# Designing a minibinder for ribosomal protein uS11

The target is bacterial uS11, a protein of the small ribosomal subunit. Its site spans several strands and the neighbouring helices and loops.

Target sequence: MASRQQARQQAASASARRRKGKRTVSEGVAYIRATFNNTMITIADPKGNVVAWSSAGAAGFKGSRKGTPFAAQVAAERAARMAIDMGMRSVTVFMKGPGAGRESAVRALGAAGFQVLAIKDVTPIPHNGCRPPKKRRV

Starting minibinder, 69 residues: PPYSDMTPEEWAEYVADPENAAEILDFLRDLREYMGKSEEAVESLIELAEYIFGDAPALDEFYEWLASQ

Every structure and every effect on binding here is a computational prediction, not a measurement. Mutations are always in the binder. Each variant is compared with its parent, the best design so far, and replaces it only if it fares better.

## 1. p.Leu31His

Problem: Consider p.Leu31His in helix 2. Does it raise, lower, or preserve predicted binding?

Solution: Raises it. Leucine rests against target Tyr31, whereas histidine contacts and hydrogen-bonds to target Thr42. Binder Phe27 and Asp30 also gain contacts with target Tyr31. A polar ring may suit the threonine hydroxyl, which leucine cannot bond to. The mutation is kept.

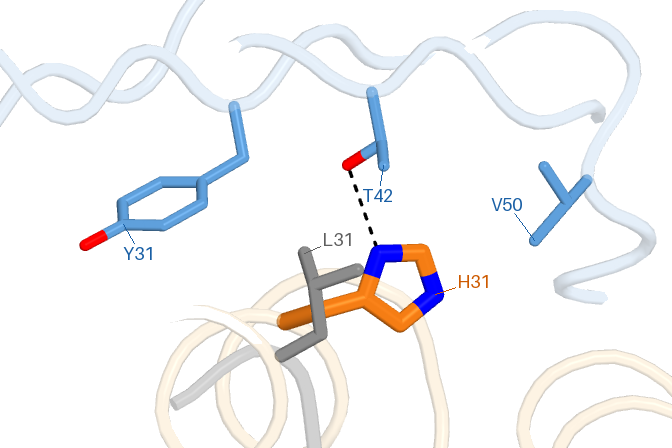
p.Leu31His, with the old side chain gray, the new one orange, and target Tyr31, Thr42 and Val50 blue. In every panel, a dashed line is a polar contact in that particular model; the discussion ignores those that don't recur across predictions.

## 2. p.Glu23Phe

Problem: Is predicted binding lost with p.Glu23Phe in helix 2?

Solution: No, it's gained. Glutamate hydrogen-bonds to target Thr35 and Asn38. Phenylalanine gives up those bonds but lies across target Arg33, Thr35, Asn38, Thr39 and Met40. In this parent, the broader packing may outweigh the lost bonds. The mutation carries forward.

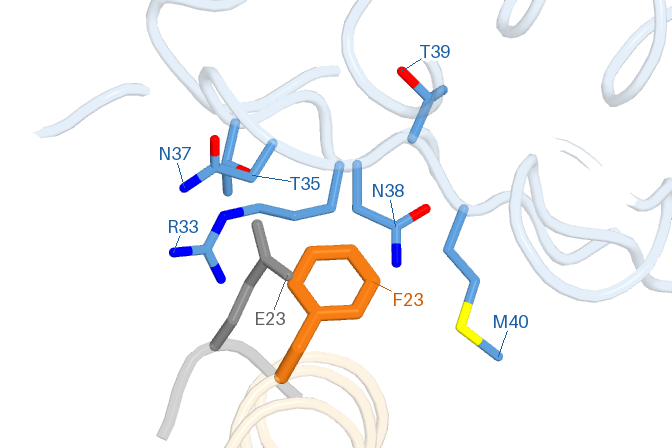
p.Glu23Phe beside target Arg33, Thr35, Asn38 and Met40.

## 3. p.Ser4Arg and p.Asp5Glu

Problem: Tell me whether p.Ser4Arg with p.Asp5Glu, in the opening loop, leaves predicted binding better or worse than the parent's.

Solution: Better. Position 4 only grazes the target with either residue. Glu5 keeps the salt bridge to target Arg78 and adds packing against it, perhaps through its longer reach. The two effects cannot be separated, and both mutations are kept.

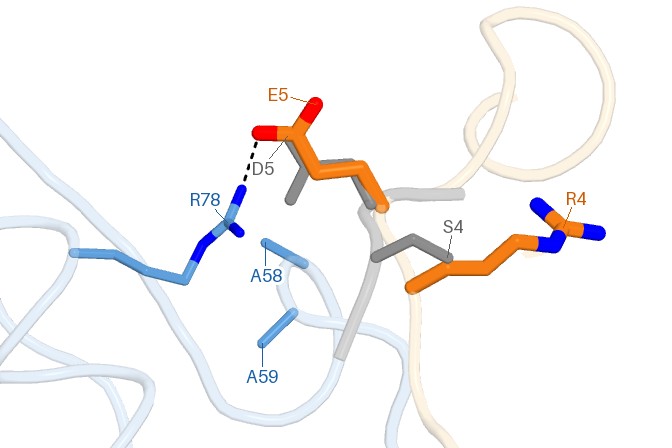
p.Ser4Arg and p.Asp5Glu near target Ala58, Ala59 and Arg78.

## 4. p.Glu43Gly, p.Glu47Ser, p.Leu48Glu and p.Glu50Phe

Problem: Consider these mutations together in helix 3. Do they raise, lower, or preserve predicted binding?

Solution: They lower it sharply. In the parent, Glu43 and Glu47 pair with target Arg19, Leu48 sits against target Val50 and Trp53, and Glu50 has no lasting partner. The variant cannot be placed reliably. Removing salt bridges and charging a hydrophobic contact are both plausible causes.

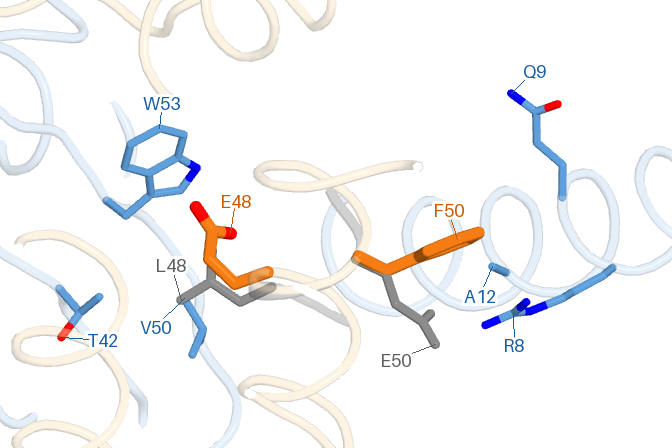
p.Leu48Glu and p.Glu50Phe laid onto the parent's pose, with target Arg8, Ala12, Val50 and Trp53.

## 5. p.Tyr3Pro

Problem: Is predicted binding lost with p.Tyr3Pro in the opening loop?

Solution: No, it's roughly preserved. Tyrosine touches target Phe61, Phe70 and Val74, while proline touches target Gly60 and Phe61. Binder Pro2 takes over target Val74, which may compensate. The parent stays.

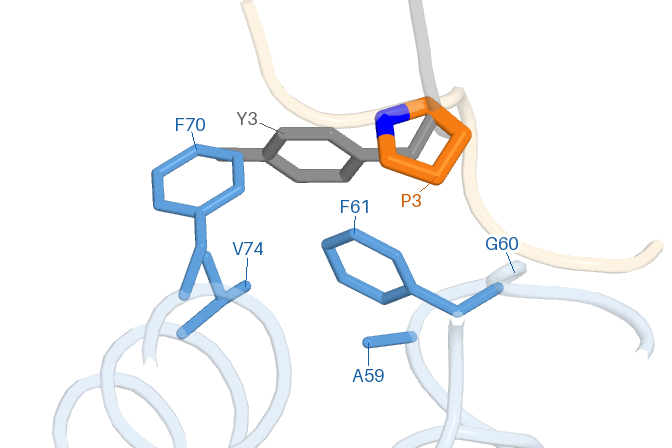
p.Tyr3Pro with target Gly60, Phe61, Phe70 and Val74.

## 6. p.Trp11Phe

Problem: Tell me whether p.Trp11Phe in helix 1 leaves predicted binding better or worse.

Solution: Far worse. Both rings contact target Trp53 and Ala58, but binder Tyr14 loses its hydrogen bond to target Lys66, and binder Arg4 approaches the similarly charged target Lys62. The larger ring may hold this region in position.

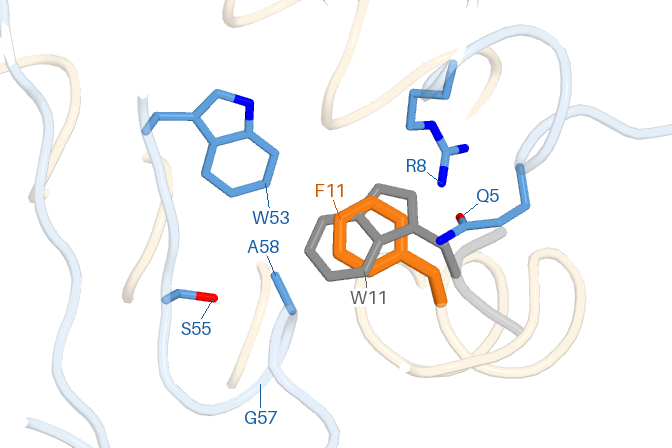
p.Trp11Phe near target Trp53, Ser55, Gly57 and Ala58.

## 7. p.Glu5Tyr

Problem: Consider p.Glu5Tyr in the opening loop. Does it raise, lower, or preserve predicted binding?

Solution: Lowers it. Tyrosine still touches target Arg78 and adds target Ala58 and Ala59, while the loop gains backbone hydrogen bonds. The salt bridge disappears, however, suggesting that the charge pair is worth more than these additions.

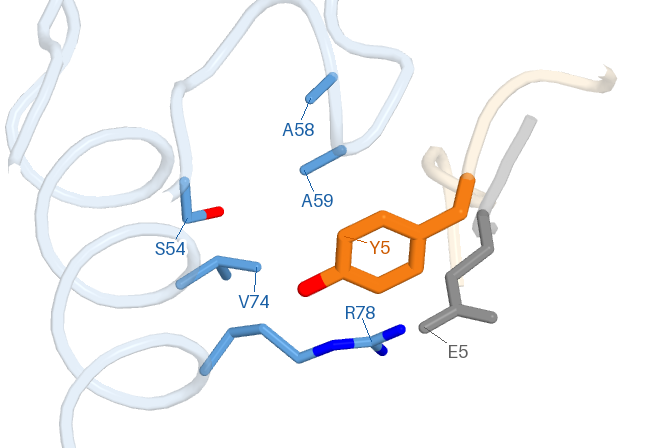
p.Glu5Tyr beside target Ala58, Ala59 and Arg78.

## 8. p.Tyr14Phe, p.Phe27His, p.Tyr34Ile and p.Glu40Asp

Problem: Is predicted binding lost with these mutations across helices 1 to 3?

Solution: Yes, it declines. Phe14 lacks the hydroxyl that bonds to target Asn38 and Lys66. His27 gains a hydrogen bond to target Thr42 but leaves target Arg33. Ile34 misses target Val122, and the shorter Asp40 loses target Lys47 and only brushes target Asn49. Any of these losses could contribute.

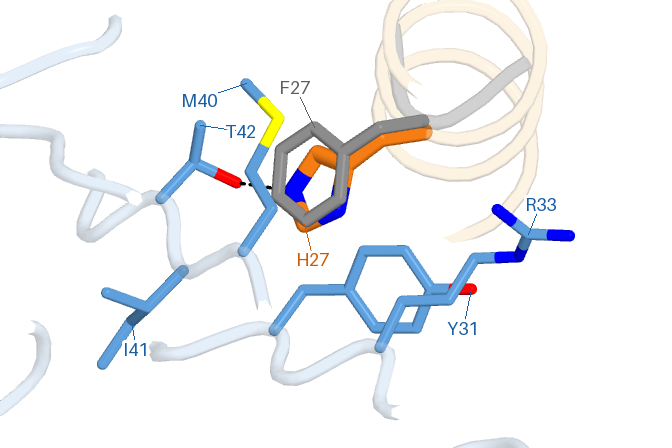
p.Phe27His among target Tyr31, Arg33, Met40, Ile41 and Thr42.

## 9. p.Asp30Asn

Problem: Tell me whether p.Asp30Asn in helix 2 leaves predicted binding better or worse.

Solution: Much worse. Aspartate forms salt bridges with target Arg33 and Lys96 and hydrogen-bonds to target Tyr31. With asparagine, no dependable arrangement emerges. The two residues are nearly the same size, so the negative charge is probably what matters.

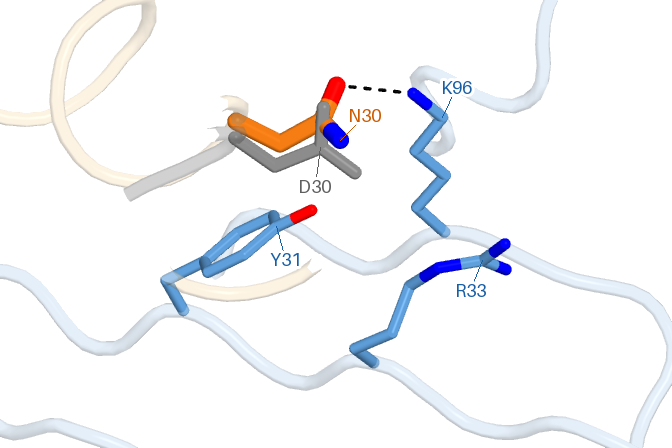
p.Asp30Asn with target Tyr31, Arg33 and Lys96.

## 10. p.Phe23Ser and p.Tyr63Asp

Problem: Consider p.Phe23Ser in helix 2 with p.Tyr63Asp in helix 4. Do they raise, lower, or preserve predicted binding?

Solution: They lower it greatly. The parent's Phe23 covers the patch around target Asn38, while its Tyr63 just skims target Arg8. Serine may be too short for that patch, but the variant's placement is uncertain and either mutation could be responsible.

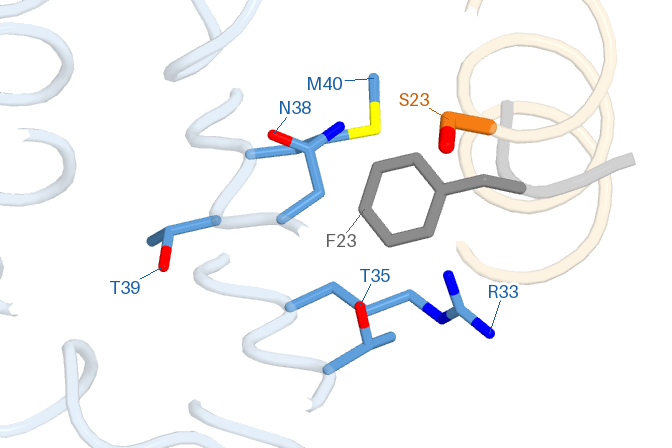
p.Phe23Ser near target Arg33, Thr35, Asn38 and Met40.

## 11. p.Tyr3Pro, p.Tyr51Glu, p.Ile52Leu and p.Tyr63Leu

Problem: Is predicted binding lost with these mutations in the opening loop and helices 3 and 4?

Solution: No, it's gained. Glu51 trades tyrosine's packing against target Trp53 for a hydrogen bond to it and a salt bridge with target Arg19. Leu52 keeps target Trp53 and adds target Met40. Pro3 again meets target Gly60 and Phe61, and Leu63 makes no consistent contact. Since p.Tyr3Pro alone changes little, the helix 3 contacts are plausible contributors, though unproven. All four carry forward.

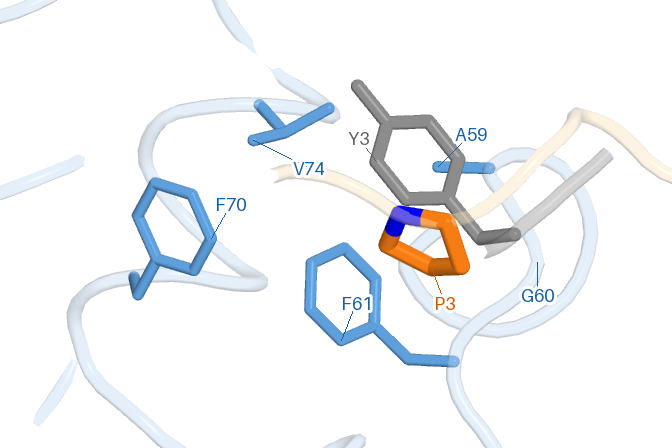
p.Tyr3Pro beside target Gly60, Phe61, Phe70 and Val74.

## 12. p.Trp11Met

Problem: Tell me whether p.Trp11Met in helix 1 leaves predicted binding better or worse.

Solution: Far worse. Methionine loses target Ala58 and scarcely reaches target Trp53. Binder Pro2 also leaves target Phe70 and Val74. As with phenylalanine, the changes spread, suggesting that tryptophan's bulk supports nearby contacts.

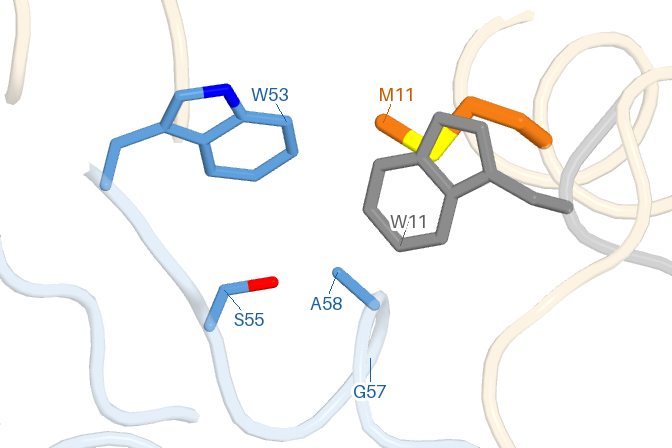
p.Trp11Met with target Trp53, Ser55, Gly57 and Ala58.

## 13. p.Glu5Asp and p.Leu48Ile

Problem: Consider p.Glu5Asp in the opening loop with p.Leu48Ile in helix 3. Do they raise, lower, or preserve predicted binding?

Solution: They lower it sharply. Asp5 retains the salt bridge to target Arg78 but loses the packing, and Ile48 meets target Val50 and Trp53 just as leucine does. These contacts do not explain so large a drop.

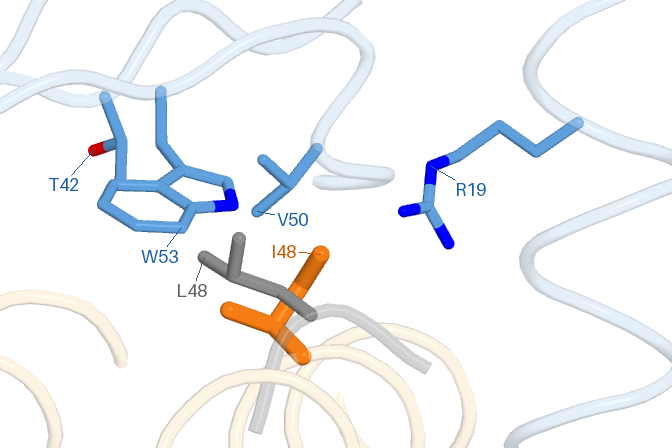
p.Leu48Ile near target Arg19, Thr42, Val50 and Trp53.

## 14. p.Met6Tyr

Problem: Is predicted binding lost with p.Met6Tyr in the opening loop?

Solution: Yes, it declines steeply. Methionine lies against target Gly57 and Ala58, with a backbone hydrogen bond to the latter. Tyrosine touches target Gly57 and Gly60 and lacks that bond. The rigid ring may keep the loop from settling closely.

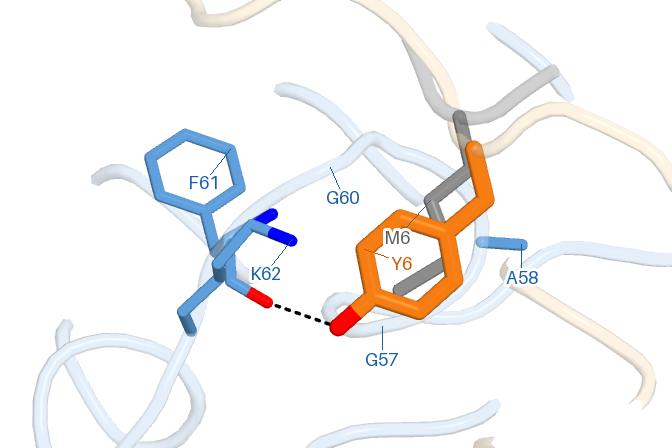
p.Met6Tyr beside target Gly57, Ala58 and Gly60.

## 15. p.Phe23Glu

Problem: Tell me whether p.Phe23Glu, a reversion in helix 2, leaves predicted binding better or worse.

Solution: Neither; it looks about equal. Glutamate gives up most of the ring's packing but hydrogen-bonds to target Asn38. Phenylalanine's advantage in variant 2 thus seems to depend on the rest of the binder, for reasons the contacts leave unclear. The parent keeps Phe23.

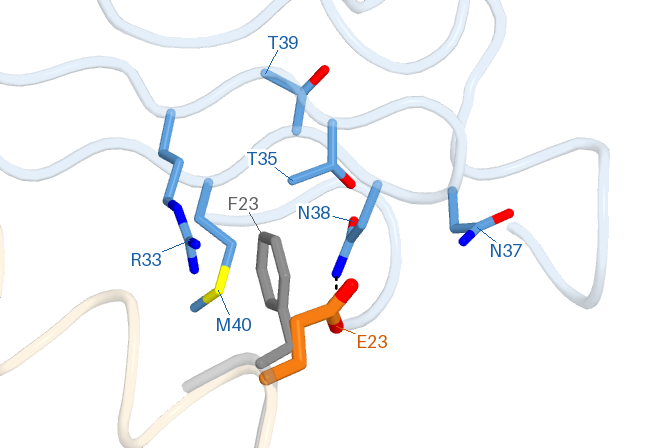
p.Phe23Glu with target Arg33, Thr35, Asn38 and Met40.

## 16. p.Met35Arg and p.Glu50Tyr

Problem: Consider p.Met35Arg in helix 2 with p.Glu50Tyr in helix 3. Do they raise, lower, or preserve predicted binding?

Solution: They lower it greatly. The parent's Met35 nestles among target Val29, Ala30, Tyr31 and Ala44, while its Glu50 hardly meets target Ala12. The variant has no trustworthy placement. A charge in that hydrophobic patch is a likely cause, but is not tested alone.

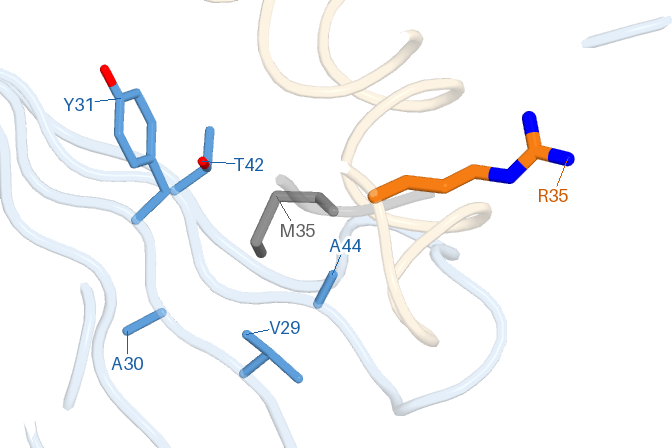
p.Met35Arg laid onto the parent's pose, with target Val29, Ala30, Tyr31 and Ala44.

## 17. p.Asp26Tyr, p.Tyr34Phe, p.Glu40Tyr and p.Glu47Tyr

Problem: Is predicted binding lost with these mutations in helices 2 and 3?

Solution: Yes, it falls steeply. In the parent, Asp26 pairs with target Arg33, Tyr34 contacts target Tyr31, Phe94 and Val122, Glu40 hydrogen-bonds to target Asn49, and Glu47 grazes target Ser15. The variant cannot be positioned with confidence. Removing three acids may suit this basic surface poorly.

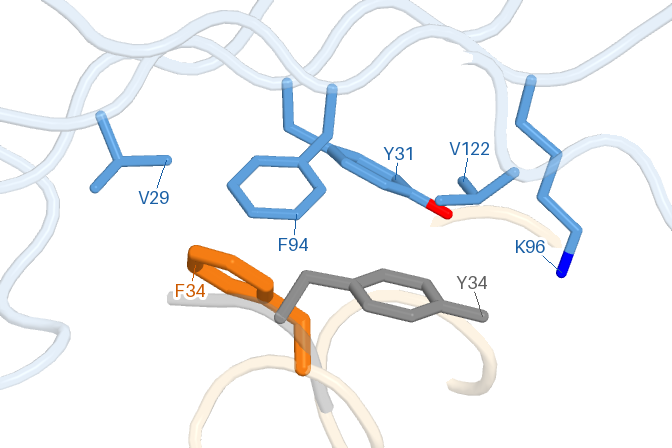
p.Tyr34Phe among target Tyr31, Phe94, Lys96 and Val122.

## What the target wants

Variant 11 is the best overall and is predicted to bind far better than the start. It carries p.Tyr3Pro, p.Ser4Arg, p.Asp5Glu, p.Glu23Phe, p.Leu31His, p.Tyr51Glu, p.Ile52Leu and p.Tyr63Leu.

Final sequence: PPPREMTPEEWAEYVADPENAAFILDFLRDHREYMGKSEEAVESLIELAEELFGDAPALDEFLEWLASQ

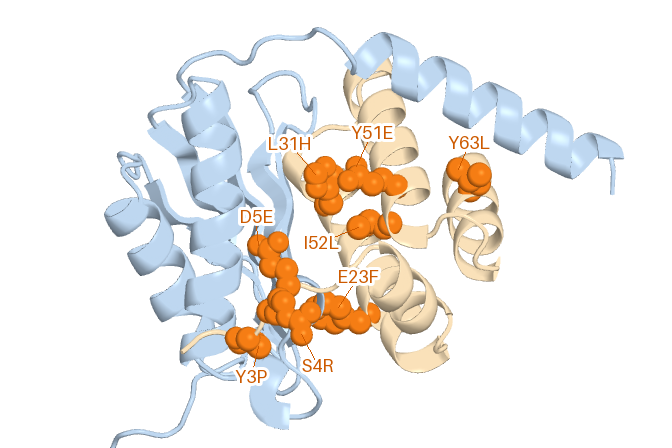
The final complex, with the target pale blue, the binder pale orange, and side chains that differ from the start as orange spheres.

The predictions favor acids facing the target's basic residues. The clearest cases are binder Asp30 at target Arg33 and Lys96, and binder Glu5 at target Arg78. Binder Asp26 and Glu51 add further salt bridges.

On the target's strands, they favor binder His31 for hydrogen bonding, flanked by the aromatic Phe27 and Tyr34 and the hydrophobic Met35. Around target Trp53 and Ala58, they favor the binder's large Trp11 and flexible Met6, accompanied by Leu48 and Leu52. Binder positions 3 and 23 allow more choice.

The predictions argue against shrinking binder Trp11, neutralizing positions 5 or 30, and putting tyrosine at position 6. Less directly, since these mutations come in combinations, they also disfavor charges at binder positions 35 and 48.